# Side-chain changes in a nanobody designed against a helix-turn-helix regulator

The target was a helix-turn-helix transcriptional regulator from *Actinotignum urinale*.

Target sequence: MTSPLTPEQHVAWALARTVRSRREDLHMSQDDLAFSAGINRSTIQCLENAVSDLKTRVPANPRLHTLFKLADALDLTIGELLKDVEEAYGGPHASIDIEIRRNK

Starting nanobody, numbered sequentially along the chain: DVQLVESGGGVVQPGGSLRLSCVASGYSLSGFFLGWYRQAPGKEREKVAHITSRGSTLYADSAKGRFTISRDESKNTVYLQMNSLRPEDTAAYYCRALLRNRGTDYWGQGTLVTVSS

Predicted starting complex, target first:
Amino acid sequence: MTSPLTPEQHVAWALARTVRSRREDLHMSQDDLAFSAGINRSTIQCLENAVSDLKTRVPANPRLHTLFKLADALDLTIGELLKDVEEAYGGPHASIDIEIRRNK
Amino acid sequence: DVQLVESGGGVVQPGGSLRLSCVASGYSLSGFFLGWYRQAPGKEREKVAHITSRGSTLYADSAKGRFTISRDESKNTVYLQMNSLRPEDTAAYYCRALLRNRGTDYWGQGTLVTVSS
């Protein structure tokens, strides 16, 4: 990463860190999480790298059902899973704040 | 402060069974992620099984088909039923309780299981 993160990348990395940290706290491998959540192992790997595809590196944007499956397997509510994601989002003015800093 | 006290360990012959219990005091285990871990001499502690606050279970490969984790919220207790015990199951067994929202992590002091002829 040689450029500043986009808002989409900030959000994707917040989710990635939450998933990885919680999975490790529960002493689960990525295979364990995939099994418990009913999600493909490759999807877990991509999520923990904050991408939808390791080759193209498009920022991760999982579907709502995927988020609930993750929360259940990690023994979290959806609000707990997304707490840091919401903070990384920065609210409706996050992109404006980034552009203001750039134009200084 | 939560205290976890394991019991039910002992010496048993191969093929035998034991039921481990872990009783919590200080707080209800409702809402906790619960697990059983073990540590054999000279080895790192390893997860044997867990049960989520919603009742979903996961077992280590070494435990599948032989061990069953369960909880009884009315008795504030988590159990590990161990069947078809083998000498390699010899270890100190520890109960773990983790609060769902990344809160406090509690461990018991352990109960010894020895499987020998």

All structures and binding changes described here were computed, not measured.

## 1. F33W, H50R, R96I and L99E

With F33W, H50R, R96I and L99E in the binder, predicted binding fell far below that of the parent, the best design so far. In the parent, Phe33 (CDR1) packed against target Leu26 and Asp75, and His50 (CDR2) against Met28. In CDR3, Arg96 hydrogen-bonded to target His27 and the Asp25 backbone, while Leu99 grazed Arg22. The variant could not be placed reliably on the target, so its contacts gave no clue to the cause.

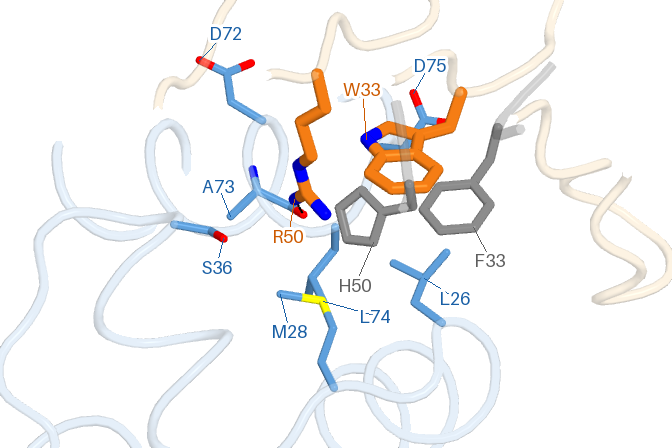
F33W and H50R near target Leu26, Met28 and Asp75, with old side chains gray, new ones orange and target residues blue. These views use one predicted model apiece and draw its polar contacts as dashes; the discussion ignores those that don't recur across predictions.

## 2. R96I

Given R96I alone, the binder ended up much weaker in the prediction, again without a dependable pose. An isoleucine side chain cannot donate the hydrogen bonds that Arg96 made to target His27 and the Asp25 backbone. This suggested that the position needed a long polar donor, and that R96I could have been enough to spoil variant 1.

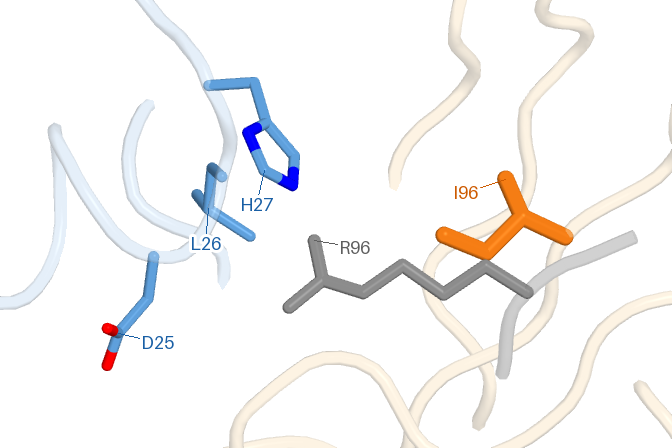
R96I beside target Asp25, Leu26 and His27.

## 3. F33W, R96I, L98W and R100Y

Swapping in F33W, R96I, L98W and R100Y left a far weaker predicted binder. The parent's Leu98 had only brushed target Arg22 and Leu26, whereas its Arg100 had packed against Asp75 and Leu76 and formed a salt bridge with Glu80. No credible complex emerged. Because R96I was present, the new aromatic residues could not be judged separately.

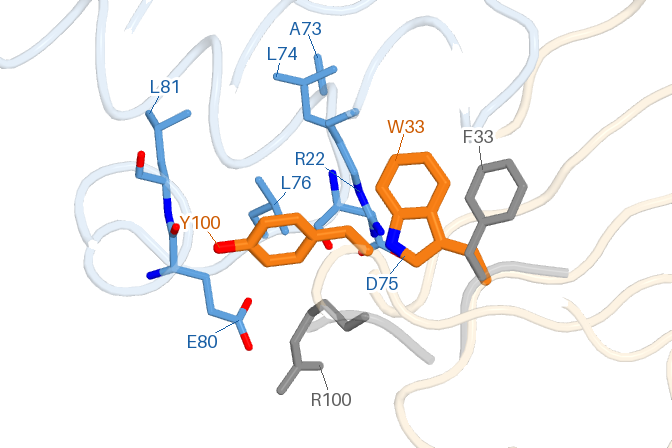
R100Y and F33W laid onto the parent's pose, near target Arg22, Asp75, Leu76 and Glu80.

## 4. G103T

G103T was probably a neutral change for predicted binding. Neither glycine nor threonine at this CDR3 position kept steady contact with the target, and the loop appeared to tolerate the branched side chain. The parent was retained.

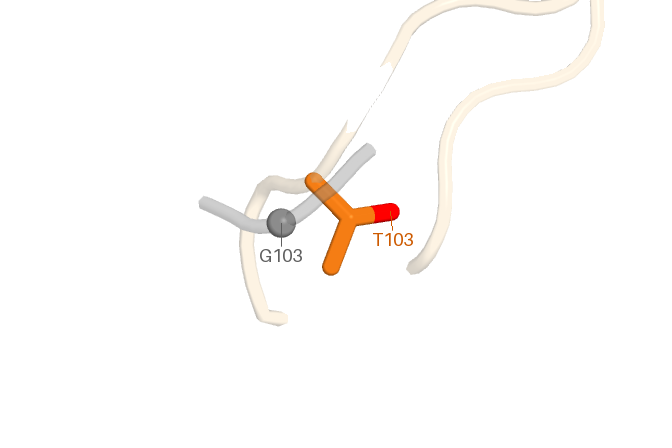
G103T, with no target residue close enough to be drawn.

## 5. R54L

With R54L in place, predicted binding fell. Arg54 in CDR2 had formed a salt bridge with target Asp72 and a hydrogen bond to the Leu76 backbone. Leucine made only glancing contact with target Asp72 and Asp75. An uncharged, hydrophobic side chain was presumably a poor partner for this acidic patch.

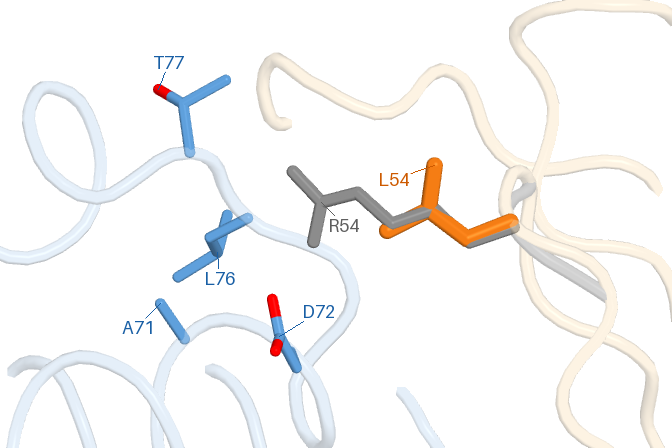
R54L near target Asp72, Leu76 and Thr77.

## 6. S56L

Once S56L was swapped in, the binder came out stronger in the prediction. Ser56 in CDR2 had made no lasting contact, but leucine reached target Ala73 and packed against it. The gain probably came from covering this small nonpolar patch on a helix. The variant became the parent, and Leu56 was carried forward.

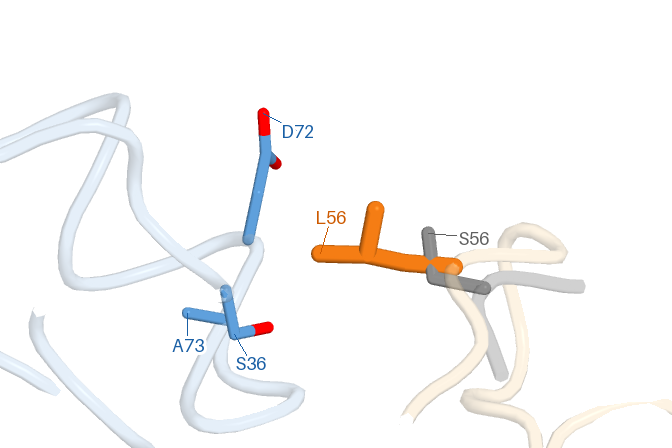
S56L near target Ser36, Asp72 and Ala73.

## 7. R54L, L58G, R96Q and R100K

Introducing R54L, L58G, R96Q and R100K left the binder far weaker by prediction, with no reliable pose. Glycine removed the CDR2 side chain of Leu58, which had packed against target Met28, Asp32 and Phe35. Glutamine at 96 remained polar and lysine at 100 remained positive, but both are shorter than arginine. Only R54L, which gave up the salt bridge to target Asp72, had been shown to be unfavorable alone.

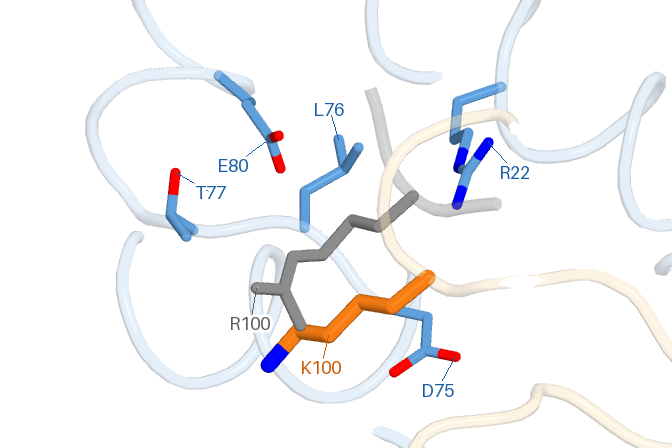
R100K near target Arg22, Asp75, Leu76 and Glu80.

## 8. T52S, S53G, L58K and L98I

The combination of T52S, S53G, L58K and L98I was predicted to be a much worse binder. In the parent, Thr52 packed against target Asp75, and Ser53 hydrogen-bonded to it through both backbone and side chain. The changes trimmed both CDR2 residues and put a charge at 58, which had faced target Met28 and Phe35. Either might have mattered more than rearranging the lightly engaged Leu98, but no trustworthy pose was available to check.

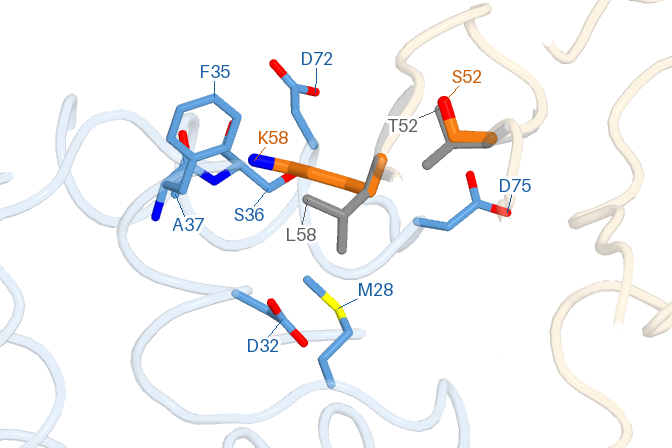
L58K and T52S laid onto the parent's pose, near target Met28, Asp32, Phe35 and Asp75.

## 9. G103T

With G103T in place, this time alongside Leu56, predicted binding stayed about level. As before, neither residue at 103 engaged the target consistently, and the change was not kept.

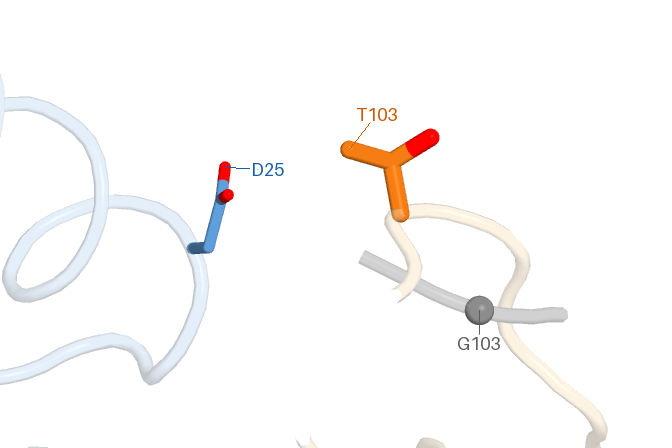
G103T near target Asp25, with the parent laid onto the variant's pose.

## 10. F32I, F33Y, L56F and L58T

After F32I, F33Y, L56F and L58T, the binder ended up with far weaker predicted binding and no settled position on the target. Phe32 in CDR1 had only skimmed target Asp75, but the other residues all provided packing. Position 33 gained a hydroxyl, position 56 a bulky ring beside target Ala73, and position 58 became shorter and more polar opposite Met28 and Phe35. Their effects could not be separated.

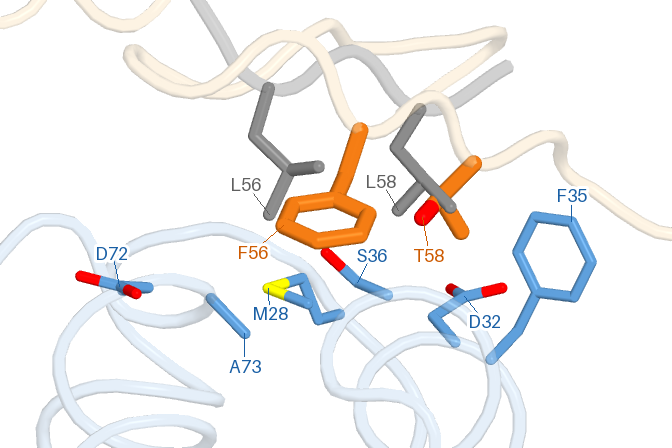
L58T and L56F near target Met28, Phe35 and Ala73.

## 11. F33H

Swapping in F33H left a much weaker predicted binder, for which no convincing complex was found. Phe33 had lain against target Leu26 and Asp75. Histidine keeps a flat ring but is smaller and more polar, so the result suggested that the site needed hydrophobic surface as well as ring shape.

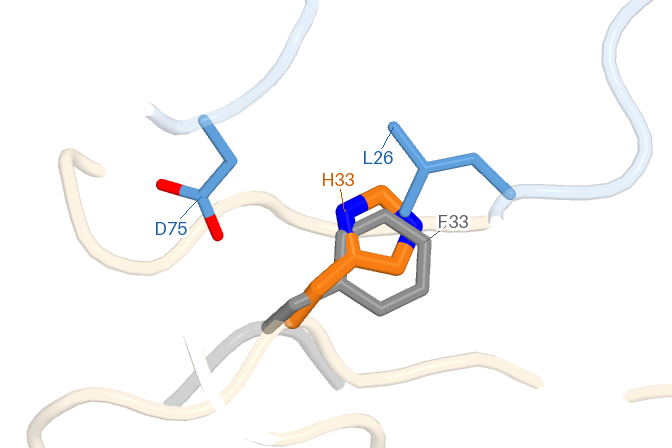
F33H beside target Leu26 and Asp75.

## 12. R100G

R100G was likely a neutral change in terms of predicted binding. It removed the binder's packing at 100 against target Asp75, Leu76 and Glu80, together with the Glu80 salt bridge. The glycine backbone instead hydrogen-bonded to target Arg22.

Elsewhere, binder Arg96 gained a salt bridge with target Asp25, and binder Asn101 packed against Leu76. Against this, framework Tyr37 lost its hydrogen bond to target His27, and binder Asp105 came near the like-charged Asp25. The gains and losses may have cancelled, making a well-connected side chain dispensable. The parent was retained.

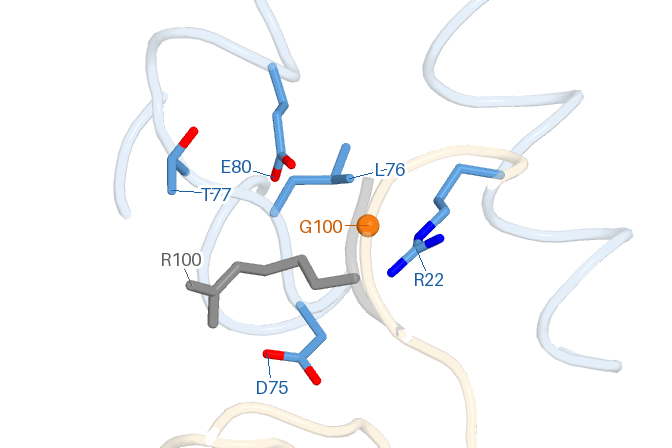
R100G near target Arg22, Asp75, Leu76 and Glu80.

## 13. G31S, L56S, L98I and N101G

With G31S, L56S, L98I and N101G in place, predicted binding dropped. Position 31 in CDR1 stayed clear of the target, and Ile98 and Gly101 touched it only lightly, as their predecessors had. Ser56 gave up the packing against target Ala73, and binder Arg100 lost its salt bridge with Glu80. Reversal of the favorable S56L change was the likeliest cause, although it was not isolated here.

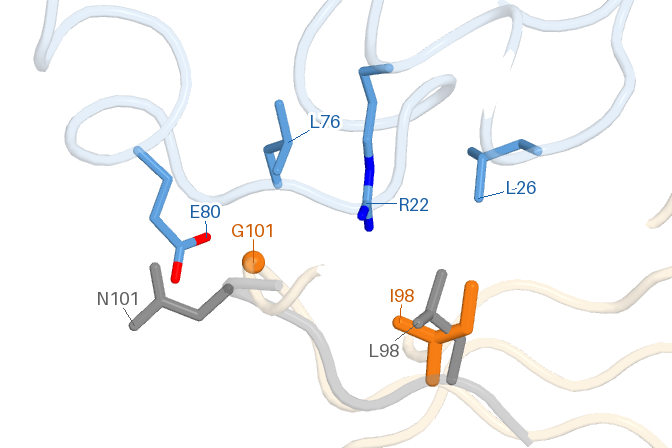
N101G and L98I near target Arg22, Leu26, Leu76 and Glu80.

## 14. F33G, T52I, S53R and R100P

On receiving F33G, T52I, S53R and R100P, the binder ended up far weaker in the prediction. Every one of the original residues had contacted target Asp75. The changes deleted the ring at 33, enlarged 52 and 53, and constrained the CDR3 backbone with proline. Arginine might in principle pair with an aspartate, but the variant had no reliable pose in which to look for such a bond.

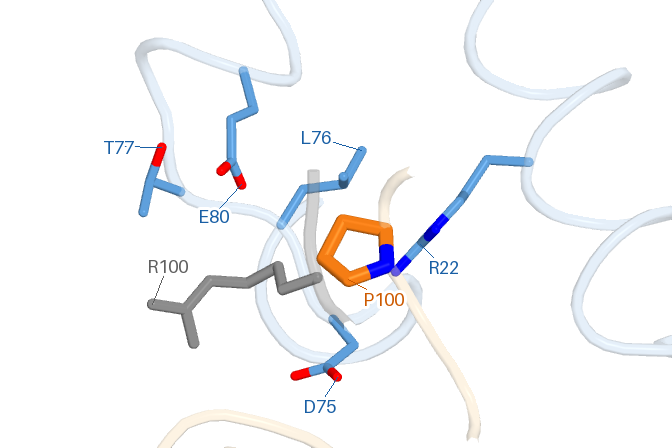
R100P laid onto the parent's pose, near target Arg22, Asp75, Leu76 and Glu80.

## 15. R102I

Introducing R102I left the binder with weaker predicted binding. In the parent, this CDR3 arginine only grazed target Arg22, and isoleucine made no steady contact. So small a difference did not explain the loss. Arg102 had formed a salt bridge with target Asp84 in the starting design, so its charge may still have been useful.

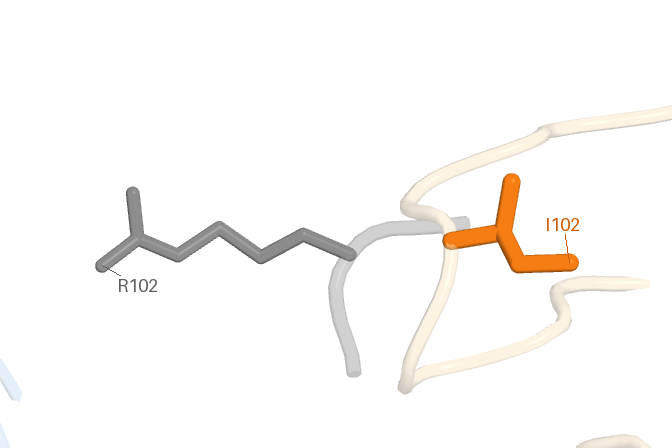
R102I with the parent laid onto the variant's pose and no target residue close enough to be drawn.

## 16. F33M

F33M probably made a worse binder, according to the prediction. Methionine still packed against target Leu26 and Asp75, and its backbone added a hydrogen bond to Asp75. The contacts alone therefore did not account for the decline. The loss was smaller than with histidine, consistent with a site that preferred hydrophobic side chains and was best filled by a rigid phenyl ring.

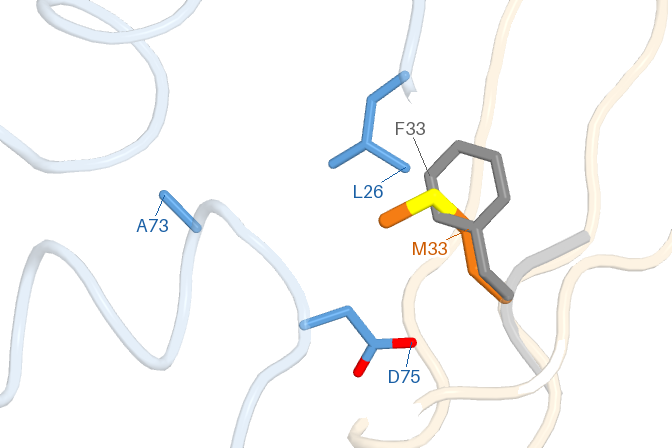
F33M near target Leu26, Ala73 and Asp75.

## 17. F32L, R54S, L56S and N101G

With F32L, R54S, L56S and N101G in place, predicted binding declined. The serines gave up the salt bridge to target Asp72 and the packing against Ala73, losses that echoed variants 5 and 13. Leu32 lost a faint contact with target Asp75, while Gly101, like asparagine, only brushed Glu80. Binder Arg100 also stopped packing against target Asp75 and Leu76. The CDR2 changes were plausible, though unproven, causes.

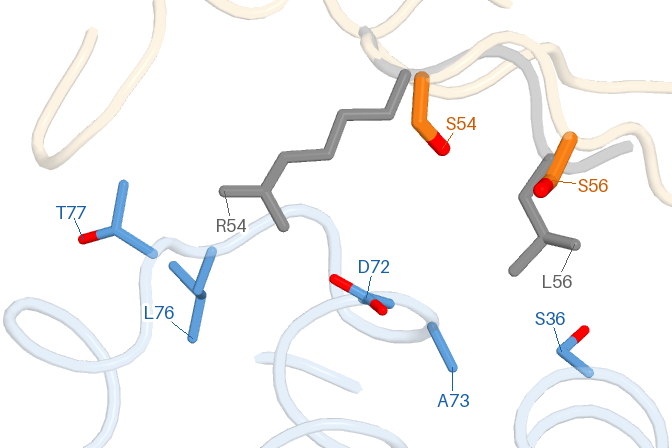
R54S and L56S near target Asp72, Ala73 and Leu76.

## 18. F33Y, R54G, L98E and N101D

With F33Y, R54G, L98E and N101D swapped in, the binder ended up much weaker by prediction. Tyr33 preserved the packing against target Leu26 and Asp75, but Gly54 lost the Asp72 salt bridge. Glu98 paired with target Arg22 at the cost of approaching the like-charged Asp25, and Asp101 remained in marginal contact with Glu80.

Other binder residues shifted too. Leu56 moved from target Ala73 to Asp72, and Arg96 gained a salt bridge with Asp25 but neared the positive Arg22. Framework Tyr37 and Lys47 lost their hydrogen bonds to target His27. Adding negative charge against a largely acidic surface may have contributed, but no single change could be blamed.

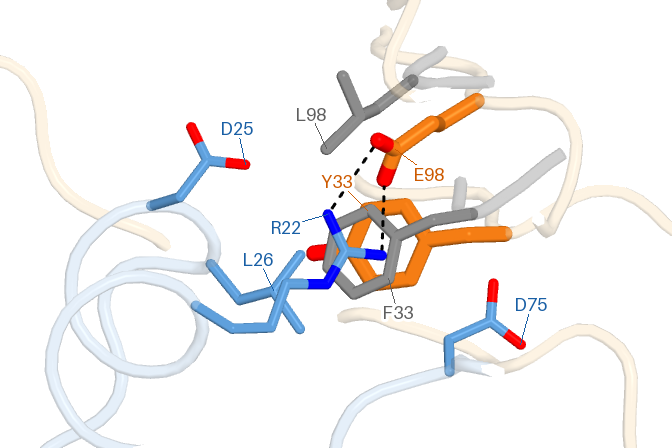
F33Y and L98E near target Arg22, Asp25, Leu26 and Asp75.

## 19. L34V, N101G, G103T and D105E

Swapping in L34V, N101G, G103T and D105E left a stronger predicted binder, and all were kept. Positions 34 (CDR1) and 105 (CDR3) made no steady contact before or after, and Thr103 just reached target Asp25. Where Asn101 had grazed target Glu80, Gly101 formed a backbone-to-backbone hydrogen bond with Asp75. Binder Arg96 gained packing against target His27, and the Arg102 backbone hydrogen-bonded to Arg22.

Glycine's flexibility may have let CDR3 settle closer. However, N101G had not made this bond in variants 13 or 17, and G103T had been neutral alone, so the credit belonged to the combination.

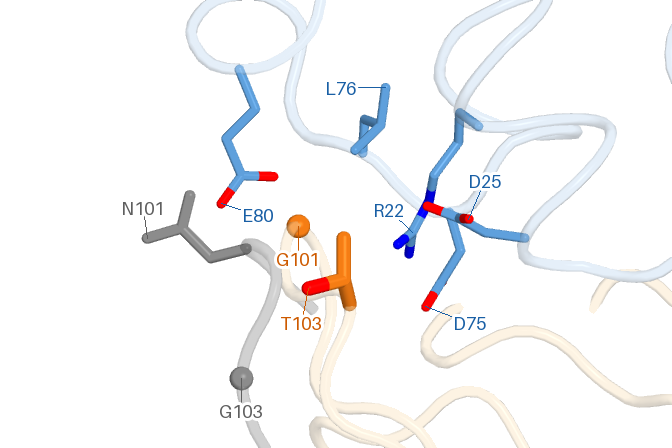
N101G and G103T near target Arg22, Asp25, Asp75 and Glu80.

## The final design

Variant 19 was the best design overall. It differed from the start by L34V, S56L, N101G, G103T and D105E, and had stronger predicted binding and a confidently modelled interface.

Final sequence: DVQLVESGGGVVQPGGSLRLSCVASGYSLSGFFVGWYRQAPGKEREKVAHITSRGLTLYADSAKGRFTISRDESKNTVYLQMNSLRPEDTAAYYCRALLRGRTTEYWGQGTLVTVSS

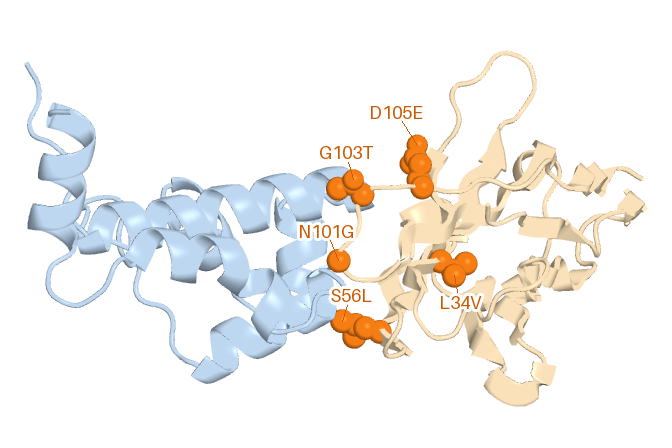
The final complex, with the target pale blue, the binder pale orange and side chains that differ from the start as orange spheres.

## What the predictions favored against this target

The interface centered on two target loops, around His27 and Asp75, and their neighboring helices. Single changes supported four binder side chains: phenylalanine at 33 against target Leu26 and Asp75, arginine at 96 reaching His27 and the Asp25 backbone, arginine at 54 paired with Asp72, and leucine at 56 covering Ala73. Arginine was also favored over isoleucine at 102, for less clear reasons.

The final model further relied on small polar residues at 52 and 53 beside target Asp75, His50 against Met28, a hydrophobic residue at 58 against Phe35, and framework Tyr37 and Lys47 at His27. None of these was tested alone. CDR3 offered more freedom, tolerating glycine at 100 and threonine at 103, and accepting glycine at 101 in the best combination.

The predictions argued against replacing the phenyl ring at 33, making 54 or 96 hydrophobic, or changing several packing residues at once. More tentatively, they disfavored extra acidic side chains facing target Asp25 and Glu80. They favored preserving the established polar contacts while adding nonpolar packing where an unused position could reach the target.